Biochemist: The target is a peptidase C39-like domain-containing protein from Streptomyces, possibly just one domain of it, and the binder is a nanobody.

Target sequence: MIRGMVYAPFAEYARAEHGVDAEVHRDLTVGEIVELLDGGRQVIASVHYEIRRPHRPAPGRGGHLVLLTRRTAEGLLHFHNPSGIDADTRTAELPTDRFEPFFAGRGVSLP

Starting nanobody: DVQLQASGGGSVQAGGSLRLSCVASQNISSFNFMGWYRQVPGSQRERVALIGNRREILAGSVEGRFTISRDNAKNSIYLQMNNLKPEDSAVYYCRAFQGRFYWGQGTQVTVSS

Backbone model:
């Protein structure tokens, strides 16, 4: 059985217990991630663990979570990856076309 | 469900102006953001402008010519388009995010040289 984060109970808990406007997205494109970030939200995104080595072919999508926080002035996706190999890879900036092959198309947006 | 109704399109000579309106079926003061997209036949929709609670973003190709604004009392956003160029010809769509993403119907803008 694949074990991933359960988004709906998390979003309900965040709303009920802490007043956080968390929204679950089950069919999310990278273009929509860009809209959410530019609109002032952050996104917890399901990506493949090997995104820590983003220049290698993606072995798959999903199974690991990263926090997308903003777009850079150059249009790169800025995100925190707690499973980064070192301090430099725990914060990463990738073009959308390098992020997309690792992305599962689901996540949670936060204010 | 949120319904978005865009209007204000039409034909105009280059150098002219148009104002697009988008009316939402619900109170937009609670929306995270809204925006305008445009599409030329055979291409994907591209963002023209976005307006949220803290920021406004315009595409580089329209910066200085277009302005996005919001009127919460009328549940509307507007796109003021000045100094229009033939390359601005497209179908313009209103978009919103409140819990999920919504699209409005398109309104045609045609700029003749």
């Amino acid at each position: 059985m694949i074990r991933g984060m359960v988004y709906a109970p998390f979003a309900e808990y965040a709303r009920a217990e802490h007043g956080v406007d968390a929204e679950v997205h089950r069919d999310l494109t990278v273009g929509e991630i860009v809209e959410l970030l530019d609109g002032g939200r952050q996104v917890i995104a399901s990506v493949h663990y090997e995104i820590r080595r983003p220049h290698r072919p993606a072995p798959g999508r999903g199974g690991h979570l990263v926090l997308l926080t903003r777009r850079t002035a150059e249009g790169l996706l800025h995100f925190h990856n707690p499973s980064g190999i070192d301090a430099d890879t725990r914060t990463a900036e990738l073009p959308t076309d390098r992020f997309e092959p690792f992305f599962a198309g689901r996540g949670v947006s936060l204010p | 469900d949120v319904q978005l109704q865009a209007s204000g399109g039409g034909s105009v000579q280059a150098g002219g102006s148009l104002r697009l309106s988008c009316v939402a079926s619900q109170n937009i003061s609670s929306f995270n953001f809204m925006g305008w997209y445009r599409q030329v036949p055979g291409s994907q929709r591209e963002r023209v402008a976005l307006i949220g609670n803290r920021r406004e973003i315009l595409a580089g190709s329209v910066e200085g010519r277009f302005t996005i604004s919001r009127d919460n009392a009328k549940n509307s956003i507007y796109l003021q388009m000045n100094n229009l160029k033939p390359e601005d010809s497209a179908v313009y769509y209103c978009r919103a995010f409140q819990g999920r993403f919504y699209w409005g119907q398109g309104t045609q803008v045609t700029v003749s040289s």

How does the starting design sit?

Structural biologist: Every structure and outcome here comes from prediction, and none from an assay. Numbering runs sequentially along each chain, without an antibody scheme.

The nanobody lies against a helical stretch of the target bearing E32, E35, L36, D38 and G39. From the binder's CDR3, R95 forms salt bridges with target E32 and E35, F101 rests on E32, E35 and L36, and F97 meets H25, L36 and R41. In CDR1, N32 touches target R41, while F33 covers E35, L36 and G39. In CDR2, L50 and I57 lean on target D38, with L50 also reaching G39. From the framework, Y37 hydrogen-bonds to target E35, and R47 pairs with D38, though close to the like charge of R71.

Biochemist: With that design as our template, what do the binder swaps R95K, F97Y and F101I do together?

Structural biologist: The mutant ranks far lower. The model cannot place it reliably, so there are no new contacts to read. Lysine keeps the charge at 95 but lacks arginine's broad, forked tip, which may matter for spanning target E32 and E35. Both phenylalanines beside target L36 change too, so no single swap can be blamed.

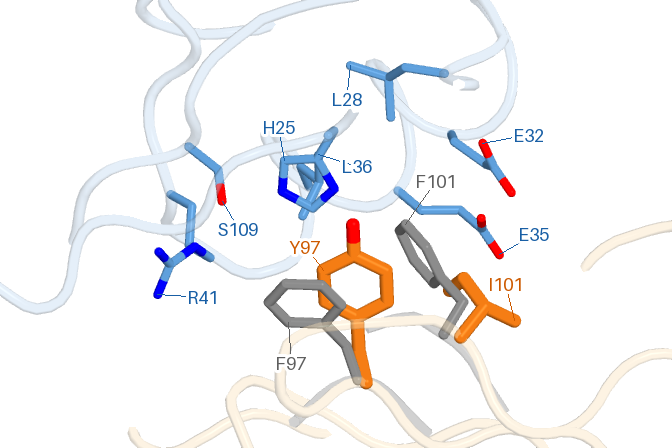
F97Y and F101I overlaid on the earlier pose near target H25, E35, L36 and R41, with old side chains gray, new ones orange and target residues blue. Only one of the repeated predictions is pictured each time, with dashes for its possible hydrogen bonds; a bond that most other predictions lack is treated as absent in the text.

Biochemist: What about R55G, R95Y and F101V?

Structural biologist: That comes out far behind in the prediction, with no dependable placement. Binder R55 only grazes target L37 and D38, so the likelier costs are losing the charge that pairs with E32 and E35 and shrinking the ring over L36.

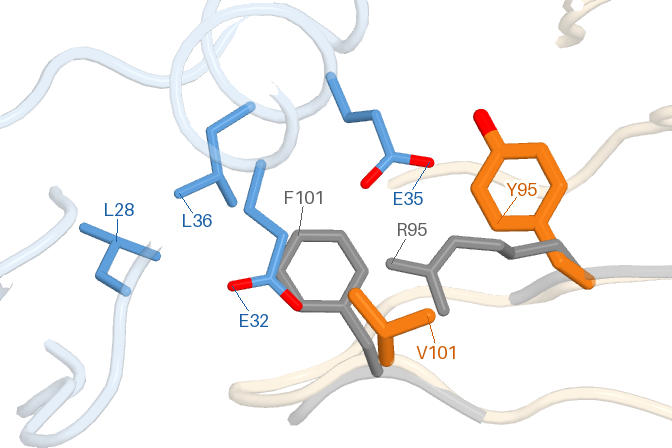
F101V and R95Y overlaid on the earlier pose, with target E32, E35 and L36.

Biochemist: And N32D alone?

Structural biologist: It scores above the template and takes its place. Aspartate is about the size of asparagine, so this CDR1 residue still touches target R41, but now forms a salt bridge with it too. That pairing apparently outweighs having the target's negative D21 nearby.

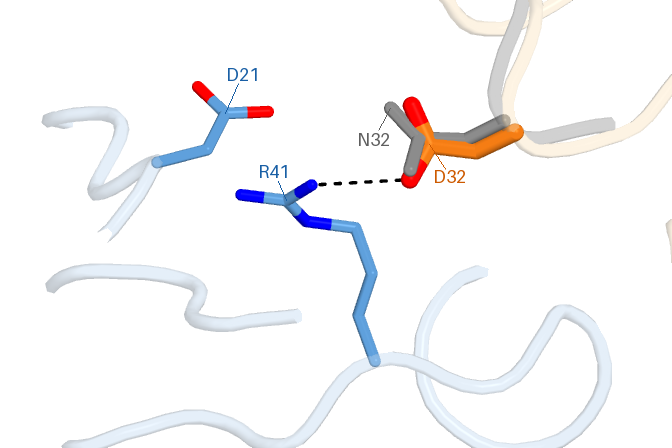
N32D with target D21 and R41.

Biochemist: Keeping D32, how do F33S and L50K fare?

Structural biologist: They rank far below the template, and the binder's position becomes uncertain. Serine gives up the ring that covers target E35, L36 and G39. Lysine might seem suited to target D38, but it replaces a leucine fitted against that residue and G39. Either change could be responsible.

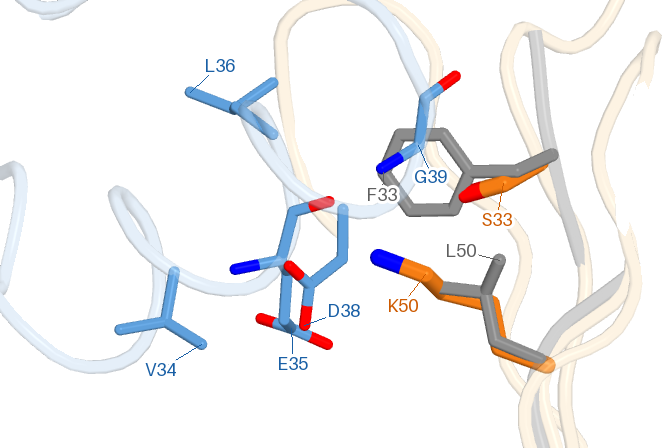
L50K and F33S overlaid on the earlier pose, with target E35, L36, D38 and G39.

Biochemist: Suppose the swaps are R55E and F101L.

Structural biologist: The mutant falls far behind, without a trustworthy pose. Leucine keeps position 101 hydrophobic but lacks the flat face lying on target E32, E35 and L36. Glutamate at 55 also brings negative charge near target D38, so there are two plausible causes.

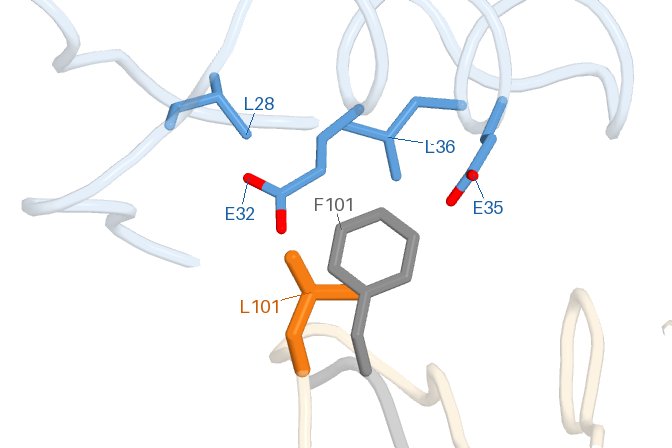
F101L with target L28, E32, E35 and L36.

Biochemist: How about L50E with R54H?

Structural biologist: This pair scores far below the template, and no reliable complex emerges. Binder R54 only brushes target G40, whereas L50 sits directly against D38. I suspect mainly the carboxylate at 50, placed beside another acid.

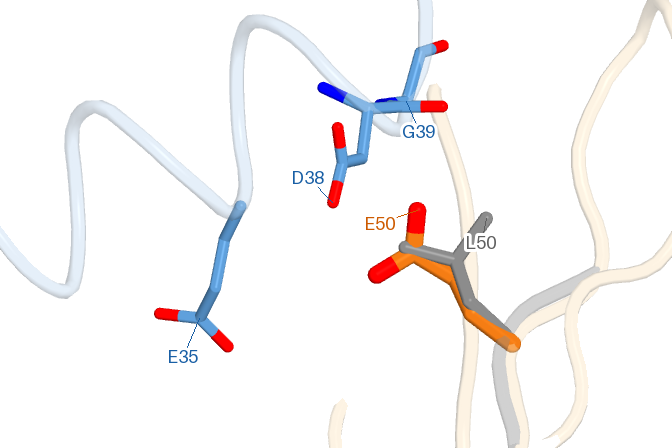
L50E overlaid on the earlier pose, with target E35, D38 and G39.

Biochemist: What happens with R55M and F101K?

Structural biologist: The ranking drops steeply, and the model finds no convincing fit. A lysine at 101 could in principle pair with target E32 or E35, but it would be a poor substitute for a ring against L36. The swap at the marginal position 55 may contribute too.

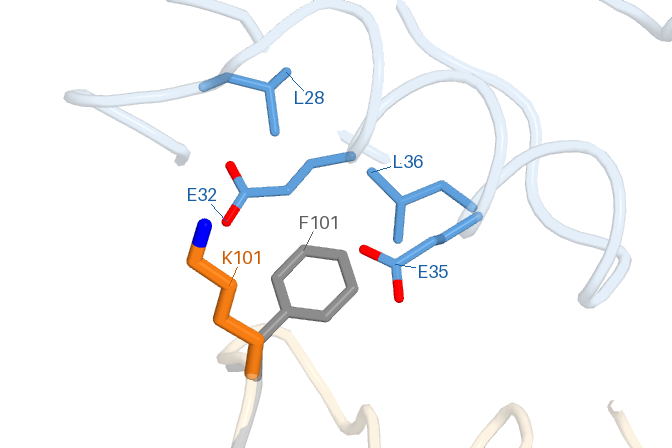
F101K overlaid on the earlier pose, with target E32, E35 and L36.

Biochemist: And F33M by itself?

Structural biologist: It comes out far behind in the prediction. Methionine is sizeable and hydrophobic, yet this swap alone leaves the pose unresolved. That suggests the surface formed by target E35, L36 and G39 suits a rigid, flat ring better than a flexible chain.

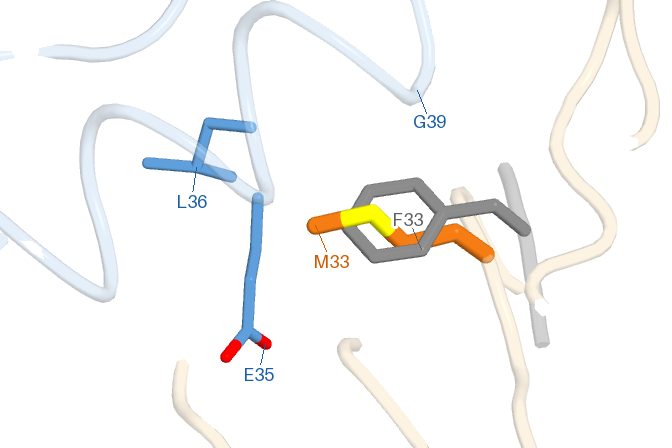
F33M with target E35, L36 and G39.

Biochemist: What does R54E do?

Structural biologist: It ranks about level, so the template stays. The arginine only skims target G40, and the glutamate makes no lasting contact. Since even reversing the charge matters so little, this CDR2 position appears peripheral.

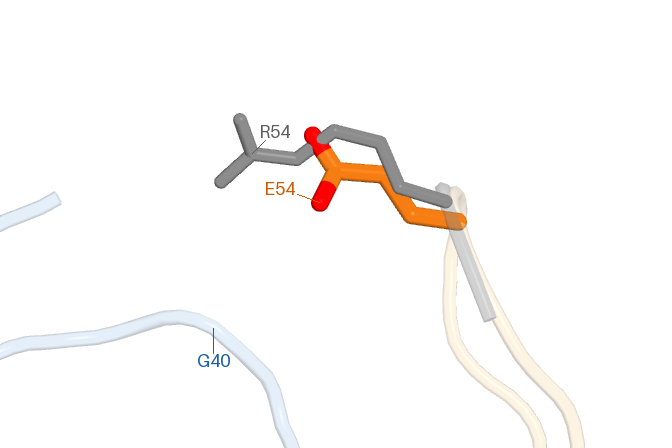
R54E with target G40.

Biochemist: How does the combination of D32W, F33L and F97W rank?

Structural biologist: Far lower, with no arrangement the model can settle on. It removes the salt bridge to target R41, takes away the ring at 33 and puts a bulkier one against target H25 and L36. Each is a possible cost, and this mutant cannot separate them.

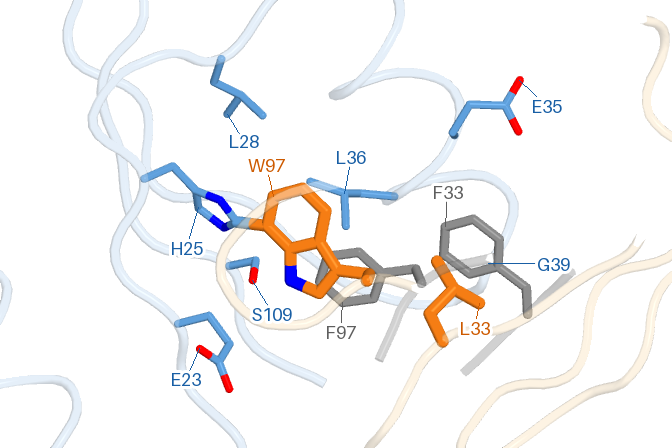
F97W and F33L with target H25, E35, L36 and G39.

Biochemist: What about just F97T?

Structural biologist: That scores far below the template, and its docking is uncertain. Phenylalanine here spans target H25, L36 and R41. Threonine is short and branched, and presumably cannot reach across that surface.

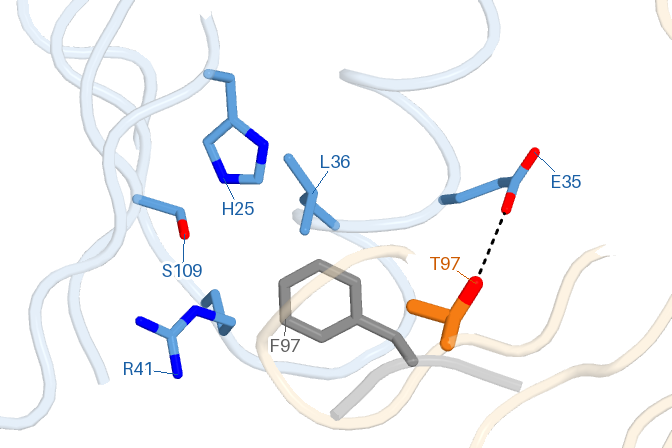
F97T with target H25, L36 and R41.

Biochemist: Take D32L, R55Y and F101K together.

Structural biologist: They come out far behind, again without a credible pose. Leucine at 32 cannot form the salt bridge with target R41, and lysine at 101 removes the ring from L36. Because position 55 also changes, the blame remains unassigned.

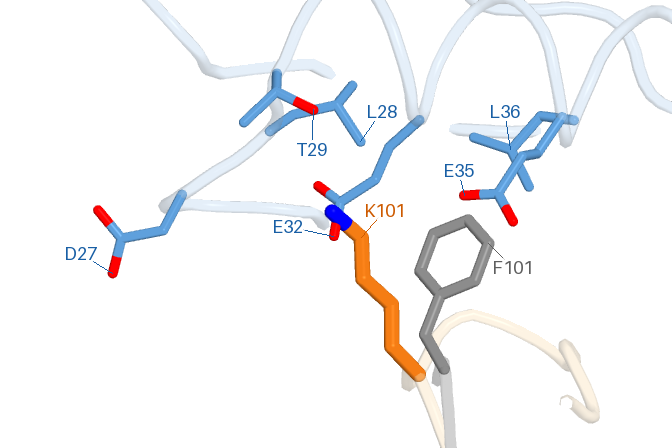
F101K overlaid on the earlier pose, with target L28, E32, E35 and L36.

Biochemist: And R55K with F101W?

Structural biologist: The mutant ranks much lower and cannot be placed with confidence. Lysine preserves the charge at a position hardly in contact, so tryptophan is the stronger suspect. It is still aromatic, but may be too large for the spot against target E32, E35 and L36.

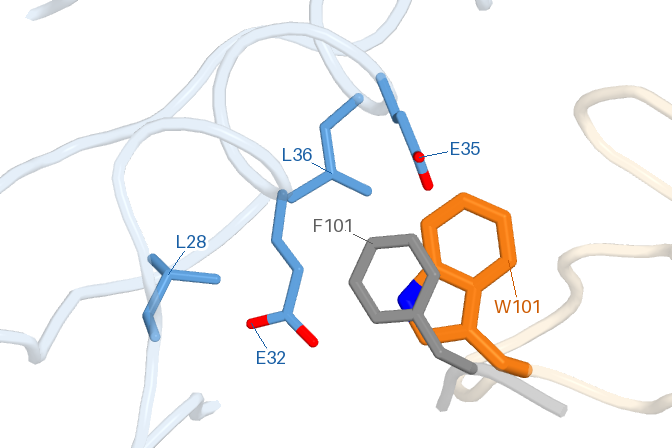
F101W with target E32, E35 and L36.

Biochemist: What comes of L58Y, F97Y and Q98K?

Structural biologist: This mutant comes out ahead in the prediction and becomes the template. Tyrosine at 97 keeps the ring's contacts with target H25, L36 and R41, and adds hydrogen bonds to H25 and S109. Positions 58 and 98 have no persistent target contact before or after, so Y97 is the likeliest contributor, though it is not isolated. It also suggests that the earlier mutant carrying F97Y suffered from R95K or F101I.

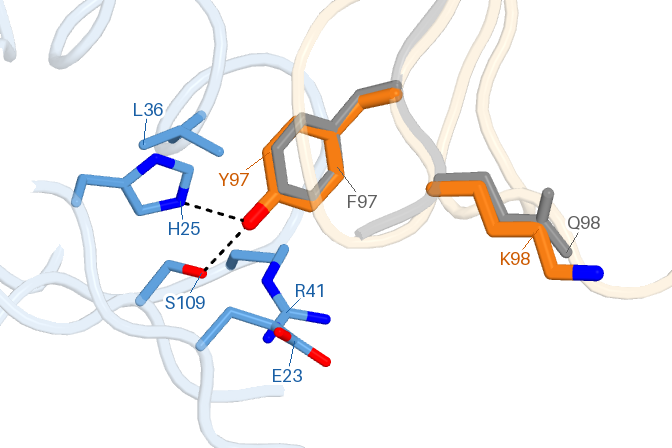
F97Y and Q98K with target H25, L36, R41 and S109.

Biochemist: On that template, how do F33Y, L50Y and R55T perform?

Structural biologist: They score below it. Y50 gains a hydrogen bond to the backbone of target E35, along with contact to E35 and G39, and binder F101 now reaches target L28. But Y33 loses touch with G39, and binder R47 no longer rests against D38. R55, which in this template hydrogen-bonds to the backbone of target D38, becomes a threonine that scarcely reaches it. The losses around D38 and G39 may outweigh the gains.

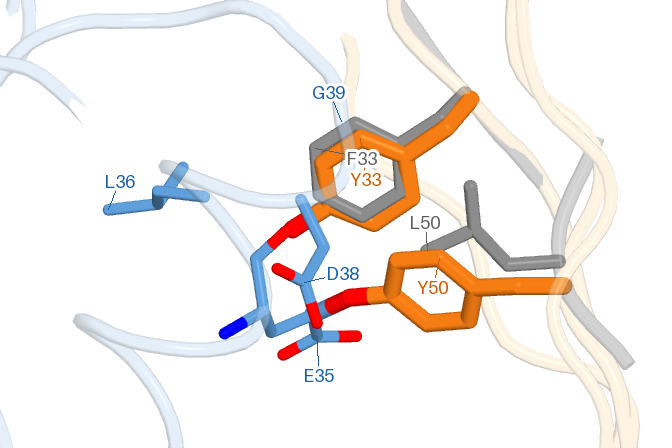
F33Y and L50Y with target E35, L36, D38 and G39.

Biochemist: What about R95H and G99F?

Structural biologist: That pair ranks lower. Histidine touches and hydrogen-bonds to target E35, but the salt bridges to E32 and E35 are gone, and binder L50 slips off D38. F99 adds contact with target D21 and E23, which glycine hardly approached. My inference is that this does not repay the lost charge pairing.

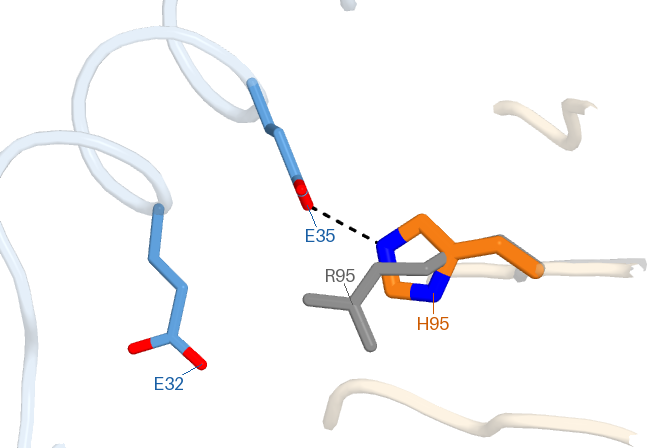
R95H with target E32 and E35.

Biochemist: And E56I, Y97F and K98R?

Structural biologist: The mutant comes out behind. Phenylalanine still lies against target H25, L36 and R41, but cannot hydrogen-bond to H25 and S109. Neither 56 nor 98 engages the target steadily in either form. This supports a role for the tyrosine hydroxyl, although other swaps again accompany the change.

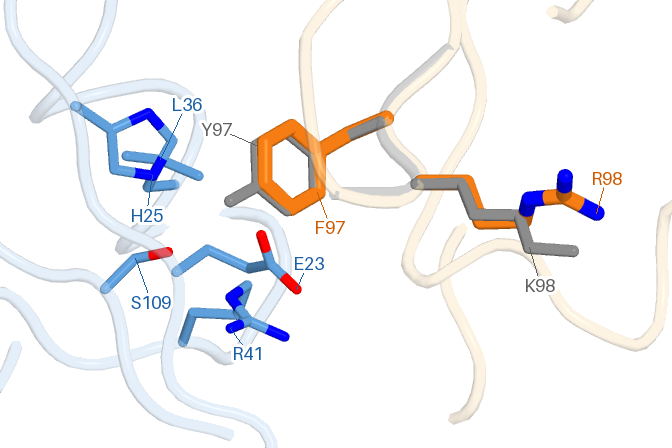
Y97F and K98R with target H25, L36, R41 and S109.

Biochemist: How does F101R do alone?

Structural biologist: It scores far below the template, leaving no reliable pose. Here the phenylalanine contacts target H25 as well as E32, E35 and L36. Arginine's charge does not compensate, despite the nearby acids. Given the other replacements at 101, the position seems to need phenylalanine's particular size and shape.

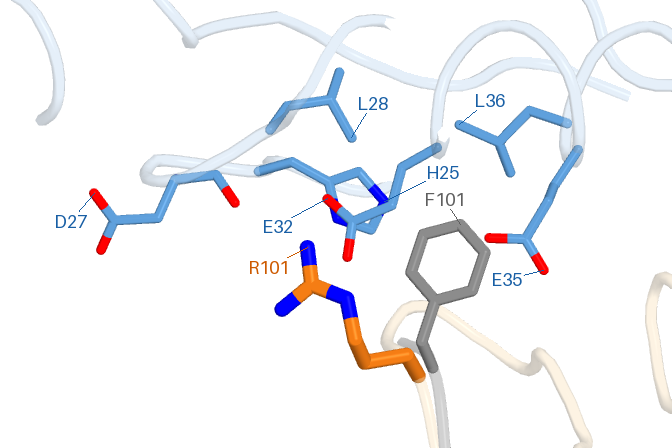
F101R overlaid on the earlier pose, with target H25, E32, E35 and L36.

Biochemist: What do G52A and G99R give?

Structural biologist: A mutant that ranks higher and replaces the template. In CDR2, alanine's methyl group meets target G39, where glycine made no steady contact. In CDR3, R99 lies against target E23, which glycine only grazed. The charges are complementary, though no salt bridge is predicted. Replacing glycines may also stiffen the loops, and either swap could account for the gain.

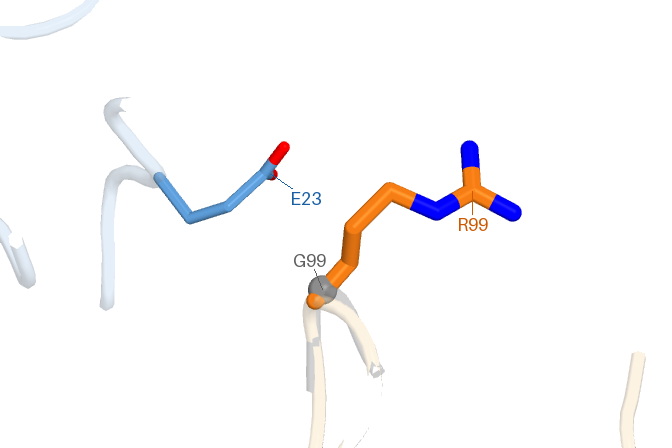
G99R with target E23.

Biochemist: Which design is best overall?

Structural biologist: That one, carrying N32D, G52A, L58Y, F97Y, Q98K and G99R. It ranks far above the start, and its interface is predicted with confidence.

Final nanobody: DVQLQASGGGSVQAGGSLRLSCVASQNISSFDFMGWYRQVPGSQRERVALIANRREIYAGSVEGRFTISRDNAKNSIYLQMNNLKPEDSAVYYCRAYKRRFYWGQGTQVTVSS

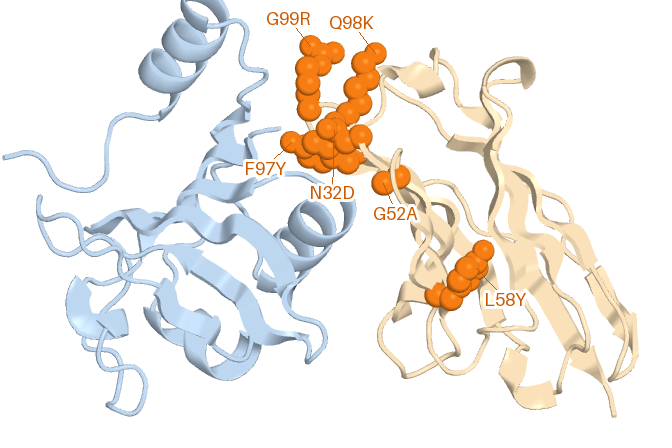
The whole final complex, with the target pale blue, the binder pale orange and side chains that differ from the start as orange spheres.

Biochemist: So what does this target want from a binder?

Structural biologist: The predictions favor aromatic rings around target L36: phenylalanine at binder positions 33 and 101, and tyrosine at 97, where the hydroxyl reaches target H25 and S109. Around those rings they favor matched charges, with binder R95 facing target E32 and E35, and binder D32 facing R41.

Target D38 is held by binder R47, L50, R55 and I57, and E35 also by Y37, although Y37, R47 and I57 are never varied. Alanine at 52 and arginine at 99 are favored as a pair, adding contact with target G39 and E23. Binder position 54 tolerates a charge reversal, while Y58 and K98 have no clear interface role.

The predictions argue most directly against methionine at 33, threonine at 97 and arginine at 101. Every mutant that replaces F33, L50, R95 or F101 ranks lower, though most carry other swaps. Above all, avoid trading a well-fitted ring for a positive charge merely because the target is acidic nearby.